Substitutions in a minibinder against an ABC domain-containing protein

The target is an ATP-binding cassette (ABC) domain-containing protein from Oxalobacteraceae.

Target sequence: MAVEQKDGPLLRIAGVHFHFDTRPVFAGFSAAIGPGITWLRGANGMGKTTLLKLAAGALTPNRGSIALDGIDCAAQPLAYRLAAFYCGGDLPDLPWLAVQELLDLHLALYPAADARLVERQLDAFGVAGTLGQALSTLSLGQHKKVQLALALALPVRLLLLDEPFNGLDAAAVEYLRGQLGELGARQDVCVLLTSHLEPLVAVRRMLDLAP

Starting binder sequence: MEDEEDEEVSEEFKKLLKKFKKLLKQEDDGEGPPDDDAKREDFKELIKIIKEFREGNEDIYQDILEFFHFVIY

In silico complex, binder last:
Amino acid sequence: MAVEQKDGPLLRIAGVHFHFDTRPVFAGFSAAIGPGITWLRGANGMGKTTLLKLAAGALTPNRGSIALDGIDCAAQPLAYRLAAFYCGGDLPDLPWLAVQELLDLHLALYPAADARLVERQLDAFGVAGTLGQALSTLSLGQHKKVQLALALALPVRLLLLDEPFNGLDAAAVEYLRGQLGELGARQDVCVLLTSHLEPLVAVRRMLDLAP
Amino acid sequence: MEDEEDEEVSEEFKKLLKKFKKLLKQEDDGEGPPDDDAKREDFKELIKIIKEFREGNEDIYQDILEFFHFVIY
């Protein structure tokens, strides 16, 4: 008897329409994404970041639905947002904010988060020394490592990574690949990531926008 | 039925959120921008409110999610 995959979180995107003002991005888009690494592919401008933000609950679809494990993003936004995390390239426009204070915000927003796990990820990325620094003083690489440390440590079932390898040094890329390999083997987390280059991790599924 | 205790706490939280939205927009109200120490104290108060009410007050947590959406992402 072959080993069956256990049930895990399932992200369901059903009939989603989305536009910016009058510029359409999705017109009835549907997908089902299970545990493991899903590589979201498509040319620039095909809506990759928009889809990640919709899946995160950061954008609201004009029509259709998005649900994780039956928790509908529109009907149960608190339960949904506790289960998901988006890691993109944007910094909050709070240049005076210390790294520790950014961590404190996320630990407050995710009550199941473990500060020790966050600290371990910061240490592994070599950015634990930045805790007292203002966000405005971080290099682009340091900022990204802090964001990735949060993404890898927060207790979510849906992790959305927008170009997570871009701008990292070789050691950080190798570390992130190892962490994604571990996440991809789990049955309790869905990872949806974009990468303009081959991610070189075990991808369970590819999702192509506008092939 | 009215939830008046939650409404009073929600209004206090909304005032603090407006203060942060004003800081993010860099609006000048004639007093000049607060220094970084004042901003950090306001941020600490925001964190305290989030922790105190995130699991016991759904209206406040909806405001937290809205803040998260517009400020962090």

Every structure here is modeled, so read each effect on binding as a prediction rather than a measurement.

Problem: D36, in the binder's second helix, rests against target W96. Does D36H strengthen the predicted binding?

Solution: No, predicted binding gets weaker, and the starting design remains the current lead. Histidine still touches W96, while the binder's third helix trades some contacts for others. These changes offer no clear explanation.

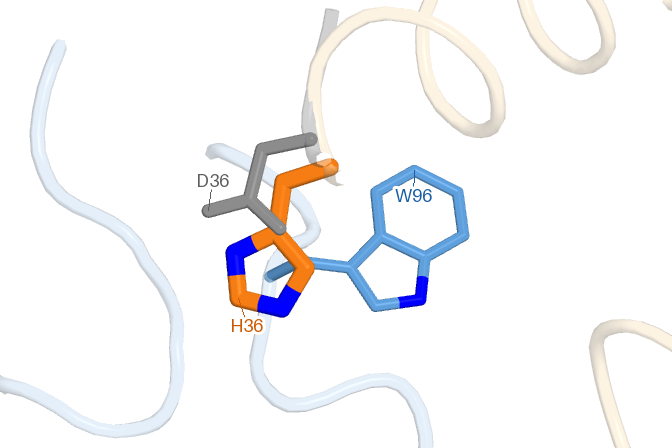
D36H beside target W96, with the old side chain in gray, the new one in orange and the target in blue. Throughout, dashed lines are the polar contacts of just the one model drawn; a bond that most other predictions lack is treated as absent in the text.

Problem: Y61, in the binder's third helix, lies against target L78. Could Y61R give a tighter hold in the model?

Solution: No, the modeled hold is looser, so the substitution is dropped. Arginine still reaches L78, but a flexible, charged chain probably covers a leucine less well than an aromatic ring does.

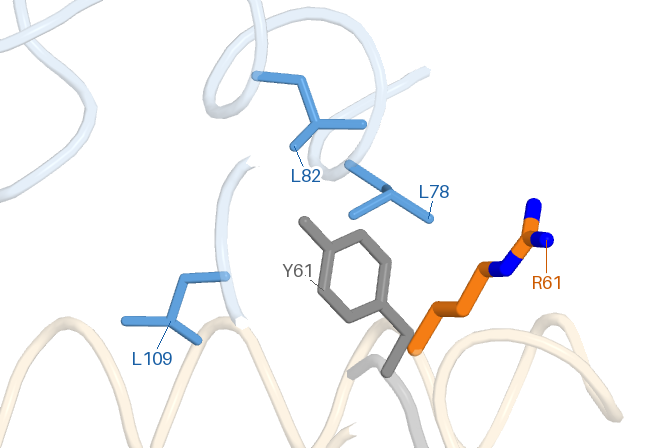
Y61R with target L78, L82 and L109.

Problem: R40, in the binder's second helix, lies against target W96, hydrogen-bonds to its backbone and forms a salt bridge with target E101. Relative to the current lead, is R40Y predicted to bind more tightly or more loosely?

Solution: Far more loosely, and it is discarded. The model cannot place this design reliably, so its contacts are unknown. Tyrosine has no positive charge to offer E101, which is a plausible cause.

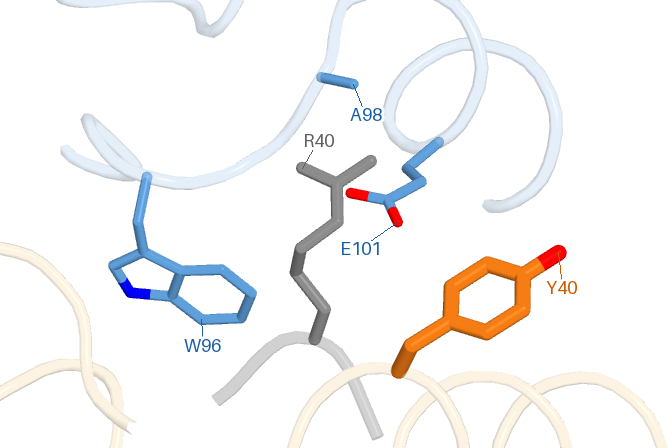
R40Y with target W96, A98 and E101.

Problem: Y73, the binder's last residue, touches target A58 and Y86 and hydrogen-bonds to the Y86 backbone. Is the modeled interaction likely to be reinforced by Y73E?

Solution: No, it is likely undermined, and tyrosine stays. Glutamate finds no lasting partner on the target. Losing both the ring's packing and the hydrogen bond probably loosens this end of the binder.

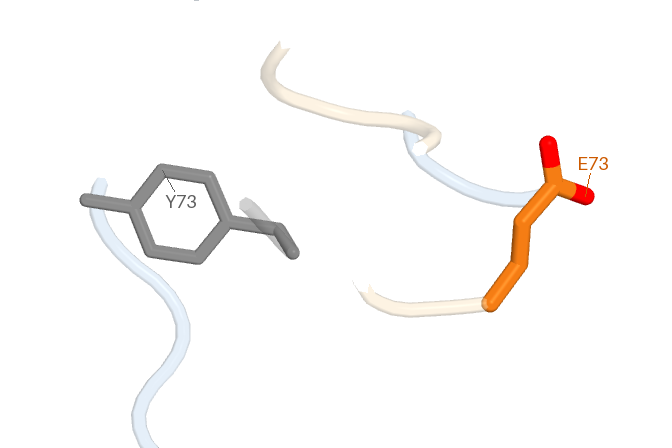
Y73E, with the old binder overlaid on the new pose and no target residue near enough to draw.

Problem: I50, in the binder's second helix, meets A108 and L109 on a target helix. Does I50V strengthen the computed binding?

Solution: No, computed binding weakens, and the current lead stands. Valine, one carbon smaller, keeps A108 but no longer reaches L109. The shorter side chain seems to leave this hydrophobic patch less well covered.

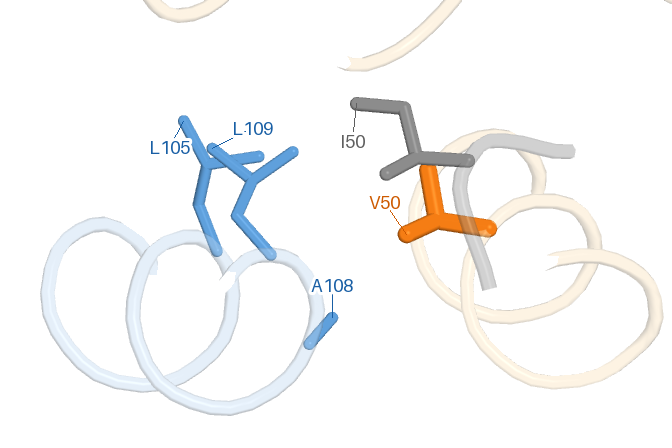
I50V with target L105, A108 and L109.

Problem: K39, in the binder's second helix, leans on target W96. Could K39R tighten the predicted hold?

Solution: No, the predicted hold stays similar, so lysine is retained. R39 keeps the W96 contact and forms a salt bridge with target E101. But the pose shifts, and binder R40 loses its own bridge to E101 and its hydrogen bond to W96. One arginine appears simply to take over from the other.

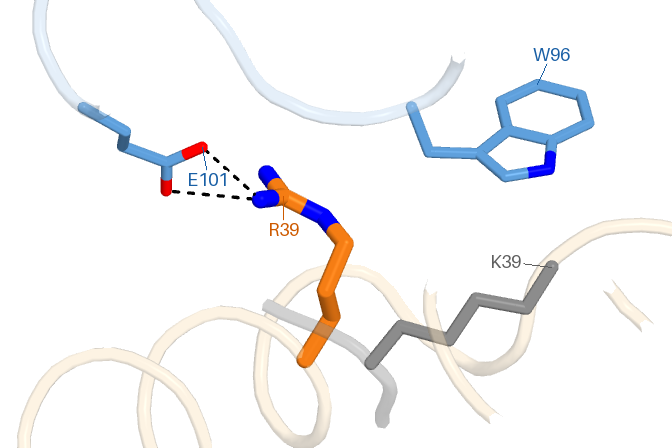
K39R with target W96 and E101.

Problem: L65, in the binder's third helix, touches target P77 and L78. Compared with the current lead, is L65F a tighter or a looser binder in the model?

Solution: Tighter in the model, and L65F becomes the current lead. The pose shifts, and the ring meets target L78, R81, L82, L109 and Y110, while binder F68 gives up L109 and Y110. Phenylalanine seems large enough to span this mostly hydrophobic surface, where leucine reaches only the edge.

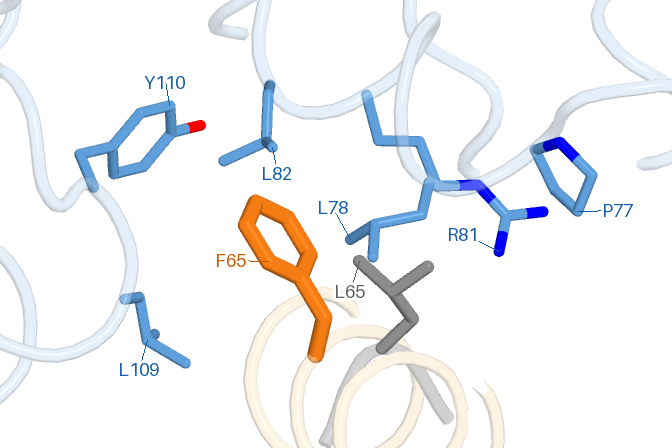
L65F among target P77, L78, R81, L82, L109 and Y110.

Problem: Q62, in the binder's third helix, touches target P77 and L78 and hydrogen-bonds to the L78 backbone. Is Q62E likely to reinforce the predicted interaction?

Solution: No, the prediction is about the same, and glutamine stays. Glutamate keeps its contact with L78 but loses P77 and the hydrogen bond. That bond apparently contributes little, or is offset as binder F68 regains target L109.

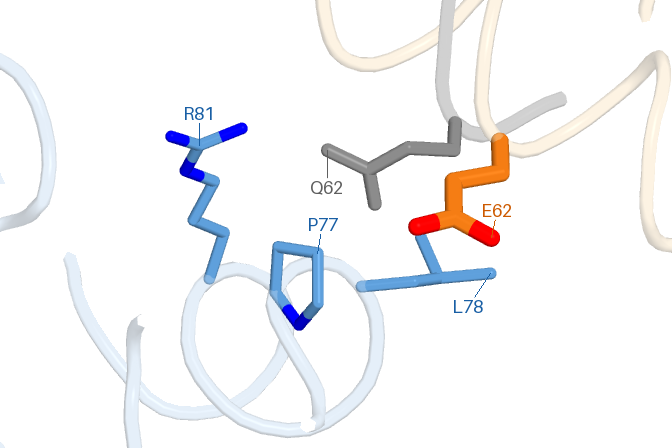
Q62E with target P77, L78 and R81.

Problem: F43, in the binder's second helix, sits against target W96, L97, E101 and L105. Does F43H strengthen binding in the model?

Solution: No, modeled binding gets weaker, and the substitution is set aside. Histidine hydrogen-bonds to the E101 backbone and still touches L105, but loses W96 and L97. Binder F20 also leaves W96. A new polar bond probably cannot repay that much lost hydrophobic packing.

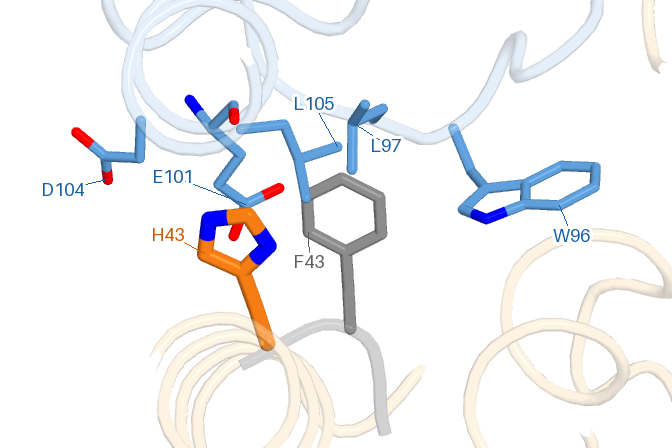
F43H with target W96, L97, E101, D104 and L105.

Problem: I64, in the binder's third helix, only grazes target L109. Could I64F give the binder a tighter predicted hold?

Solution: Yes, the predicted hold is much tighter, and the design carrying both L65F and I64F becomes the current lead. The ring lies across target L105, A108 and L109, probably filling hydrophobic space that isoleucine leaves open. Binder Y61, H69 and V71 also gain contacts, with target P111, R81 and L94 respectively, although binder I50 loses L109.

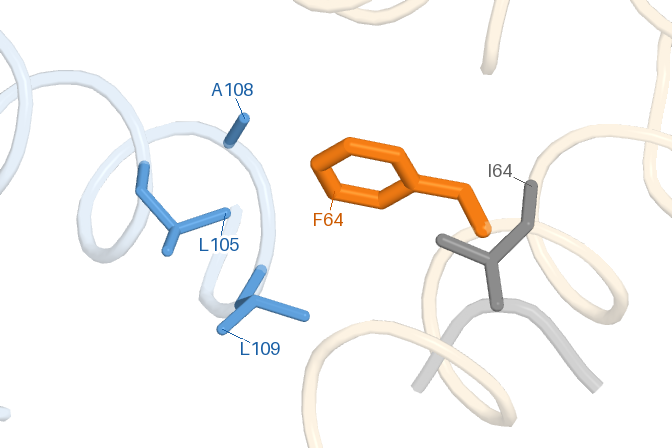
I64F with target L105, A108 and L109.

Problem: V71, near the end of the binder's third helix, touches target L94. Relative to the current lead, is V71R expected to bind more tightly or more loosely?

Solution: Neither; expected affinity roughly matches the current lead, which is kept. R71 forms a salt bridge and a backbone-to-backbone hydrogen bond with target D93, while binder F68 picks up L94. Exchanging a hydrophobic contact for polar ones seems to be an even trade here.

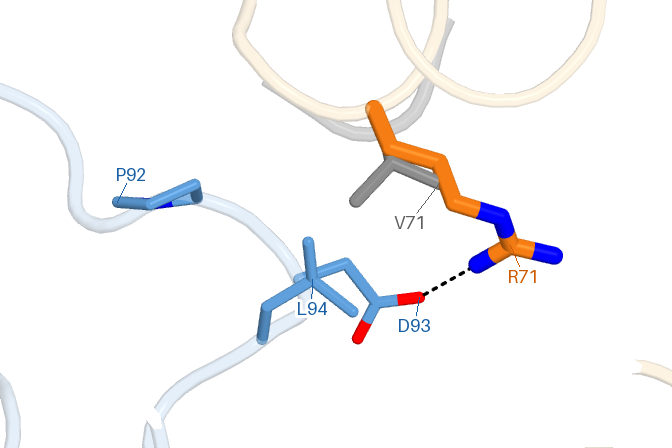
V71R with target P92, D93 and L94.

Problem: In the current lead, binder R40 still lies against target W96 and pairs with target E101. Is the computed interaction likely to be reinforced by R40S?

Solution: No, it is likely undermined badly, so arginine stays. Serine hardly reaches E101, the pose shifts, and binder F20, D36 and F43 all lose W96. Since both large tyrosine and small serine fare poorly, arginine's combination of reach and positive charge is probably what matters.

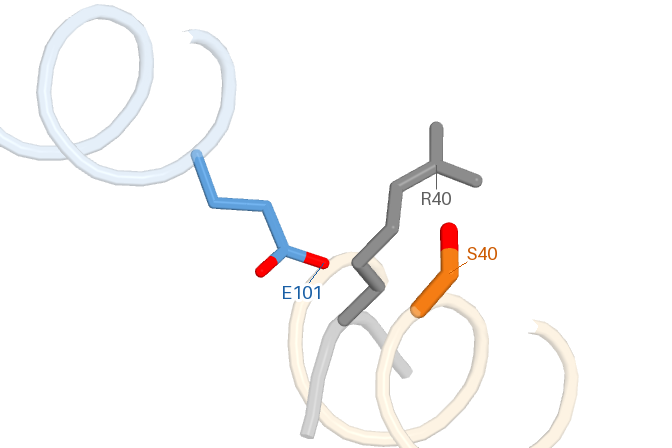
R40S near target E101, with the old binder overlaid on the new pose.

Problem: Binder Y73 now touches A58 in a target loop and F85 and Y86 in a strand, keeping its hydrogen bond to the Y86 backbone. Does Y73G strengthen the predicted binding?

Solution: No, predicted binding gets much weaker, and the design is dropped. Glycine has no side chain and only brushes Y86. Binder Y61 and F64 also lose target P111 and A108, respectively. Together with Y73E, this suggests that the tyrosine anchors the binder's tail.

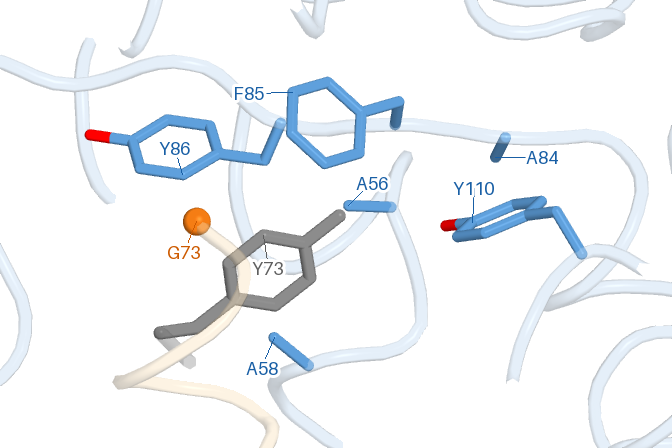
Y73G with target residues including A58, F85 and Y86.

Problem: I72, in the binder's third helix, nestles against target L105, H106 and L109. Could I72Y tighten the modeled hold?

Solution: No, the modeled hold is far looser, and isoleucine stays. Tyrosine keeps H106, reaches target P92 and hydrogen-bonds to target Q147, but leaves both leucines. Binder R54 also loses its hydrogen bond to target L107. The longer, polar-tipped ring probably fits poorly where compact isoleucine sits well.

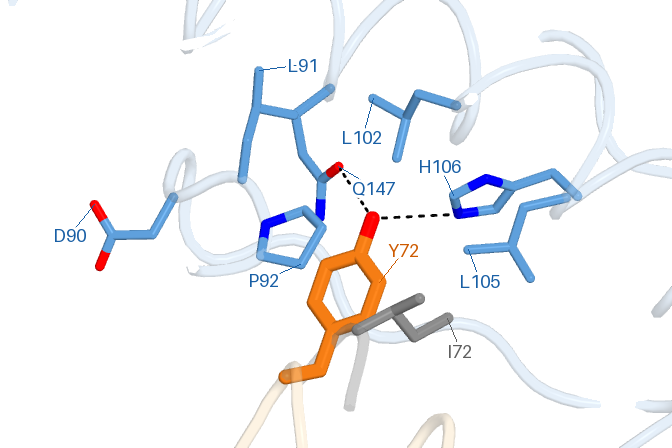
I72Y with target residues including P92, L105, H106 and Q147.

Problem: R54, in the loop after the binder's second helix, hydrogen-bonds to the backbone of target L107 and A108 and touches target P111. Against the current lead, is R54P a tighter or a looser binder by prediction?

Solution: Much looser by prediction, so it goes no further. Proline makes no stable contact with the target. Arginine probably caps the end of the target helix by donating hydrogen bonds to its free carbonyls. Proline cannot do that, and may also distort the binder's loop.

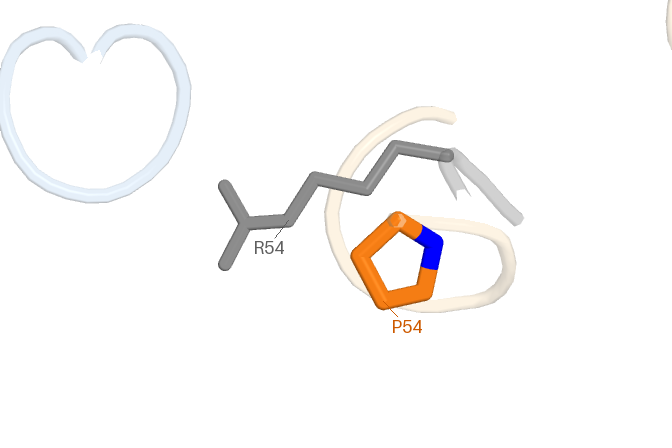
R54P, with the old binder overlaid on the new pose and no target residue within drawing range.

Problem: Binder K39 still leans on target W96. Is K39F likely to reinforce the modeled interaction?

Solution: No, it is likely to undermine it severely, and lysine is kept. The ring touches target W96 and L97, but binder F20, D36 and R40 all lose W96, and binder E27 comes close to the like-charged target D93. Whereas flexible arginine is tolerated here, a rigid ring may crowd its neighbors off the tryptophan.

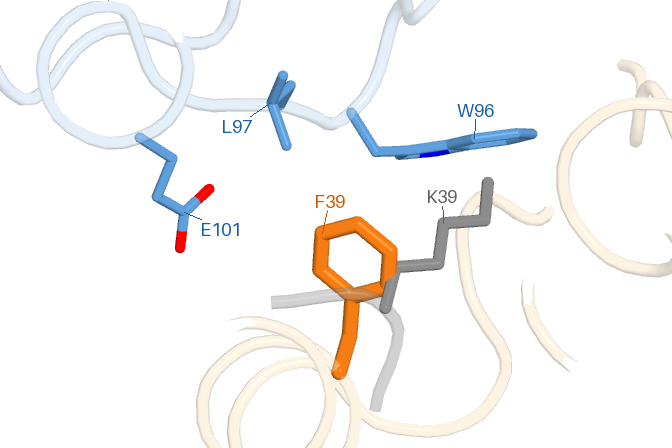
K39F with target W96, L97 and E101.

Problem: Binder Y61 now touches target L78 and P111 and hydrogen-bonds to the backbone of target L109. Does Y61E strengthen the computed binding?

Solution: No, computed binding gets far weaker, and the current lead stands. Glutamate keeps only L78, the pose shifts, and binder F64 loses target L105 and A108. With both positive and negative replacements faring worse, this site seems to prefer an uncharged ring.

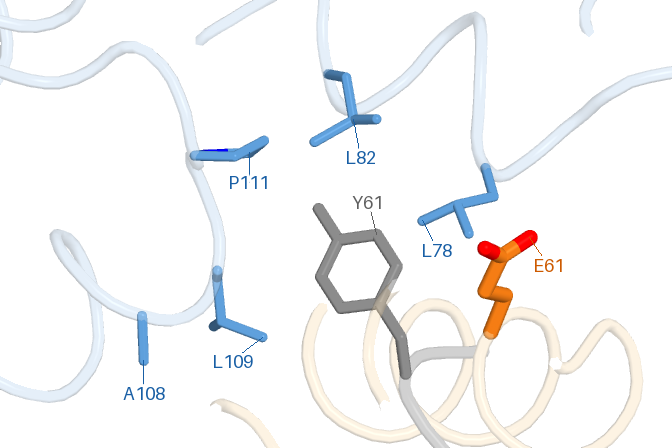
Y61E with target L78, L82, A108, L109 and P111.

The best design overall carries L65F and I64F, and is predicted to bind far better than the starting design, with a confidently modeled interface.

Final binder sequence: MEDEEDEEVSEEFKKLLKKFKKLLKQEDDGEGPPDDDAKREDFKELIKIIKEFREGNEDIYQDFFEFFHFVIY

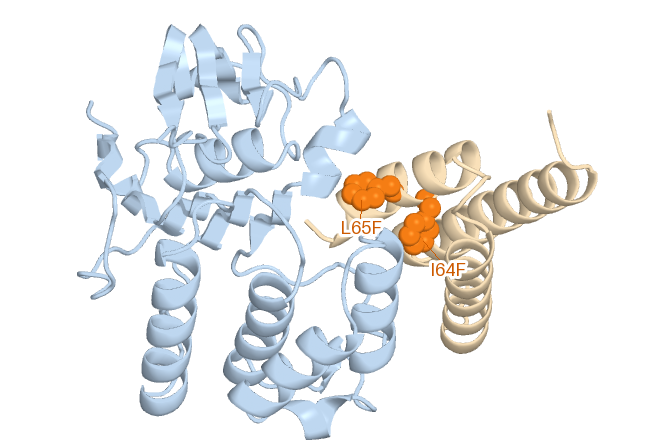
The final complex, with the target in pale blue, the binder in pale orange and the side chains changed from the start as orange spheres.

For this target, the predictions favor close hydrophobic coverage of the helical surface formed by L105, A108 and L109, together with nearby L78 and L82. On the binder, that means phenylalanine at 64 and 65, where the gains arise, phenylalanine at 43 to link this surface to target W96, and compact isoleucine at 72. Isoleucine also beats valine at 50 in the starting design.

Around that core, the predictions favor arginine at binder position 40 to pair with target E101, arginine at 54 to bond to the backbone of target L107 and A108, and tyrosines at 61 and 73, which combine packing with hydrogen bonds to the target backbone. Beside target W96, they favor aspartate over histidine at binder position 36, and lysine or arginine at 39. Binder positions 62 and 71 tolerate the charged residues tried, without benefit.

The predictions argue against charging or stripping the tyrosine positions, replacing either key arginine, and putting a bulky ring at 39 or 72. New salt bridges and hydrogen bonds bring no predicted gain here when they come at the cost of existing contacts. Extra bulk is favored where it reaches uncovered hydrophobic surface and leaves the main anchors in place.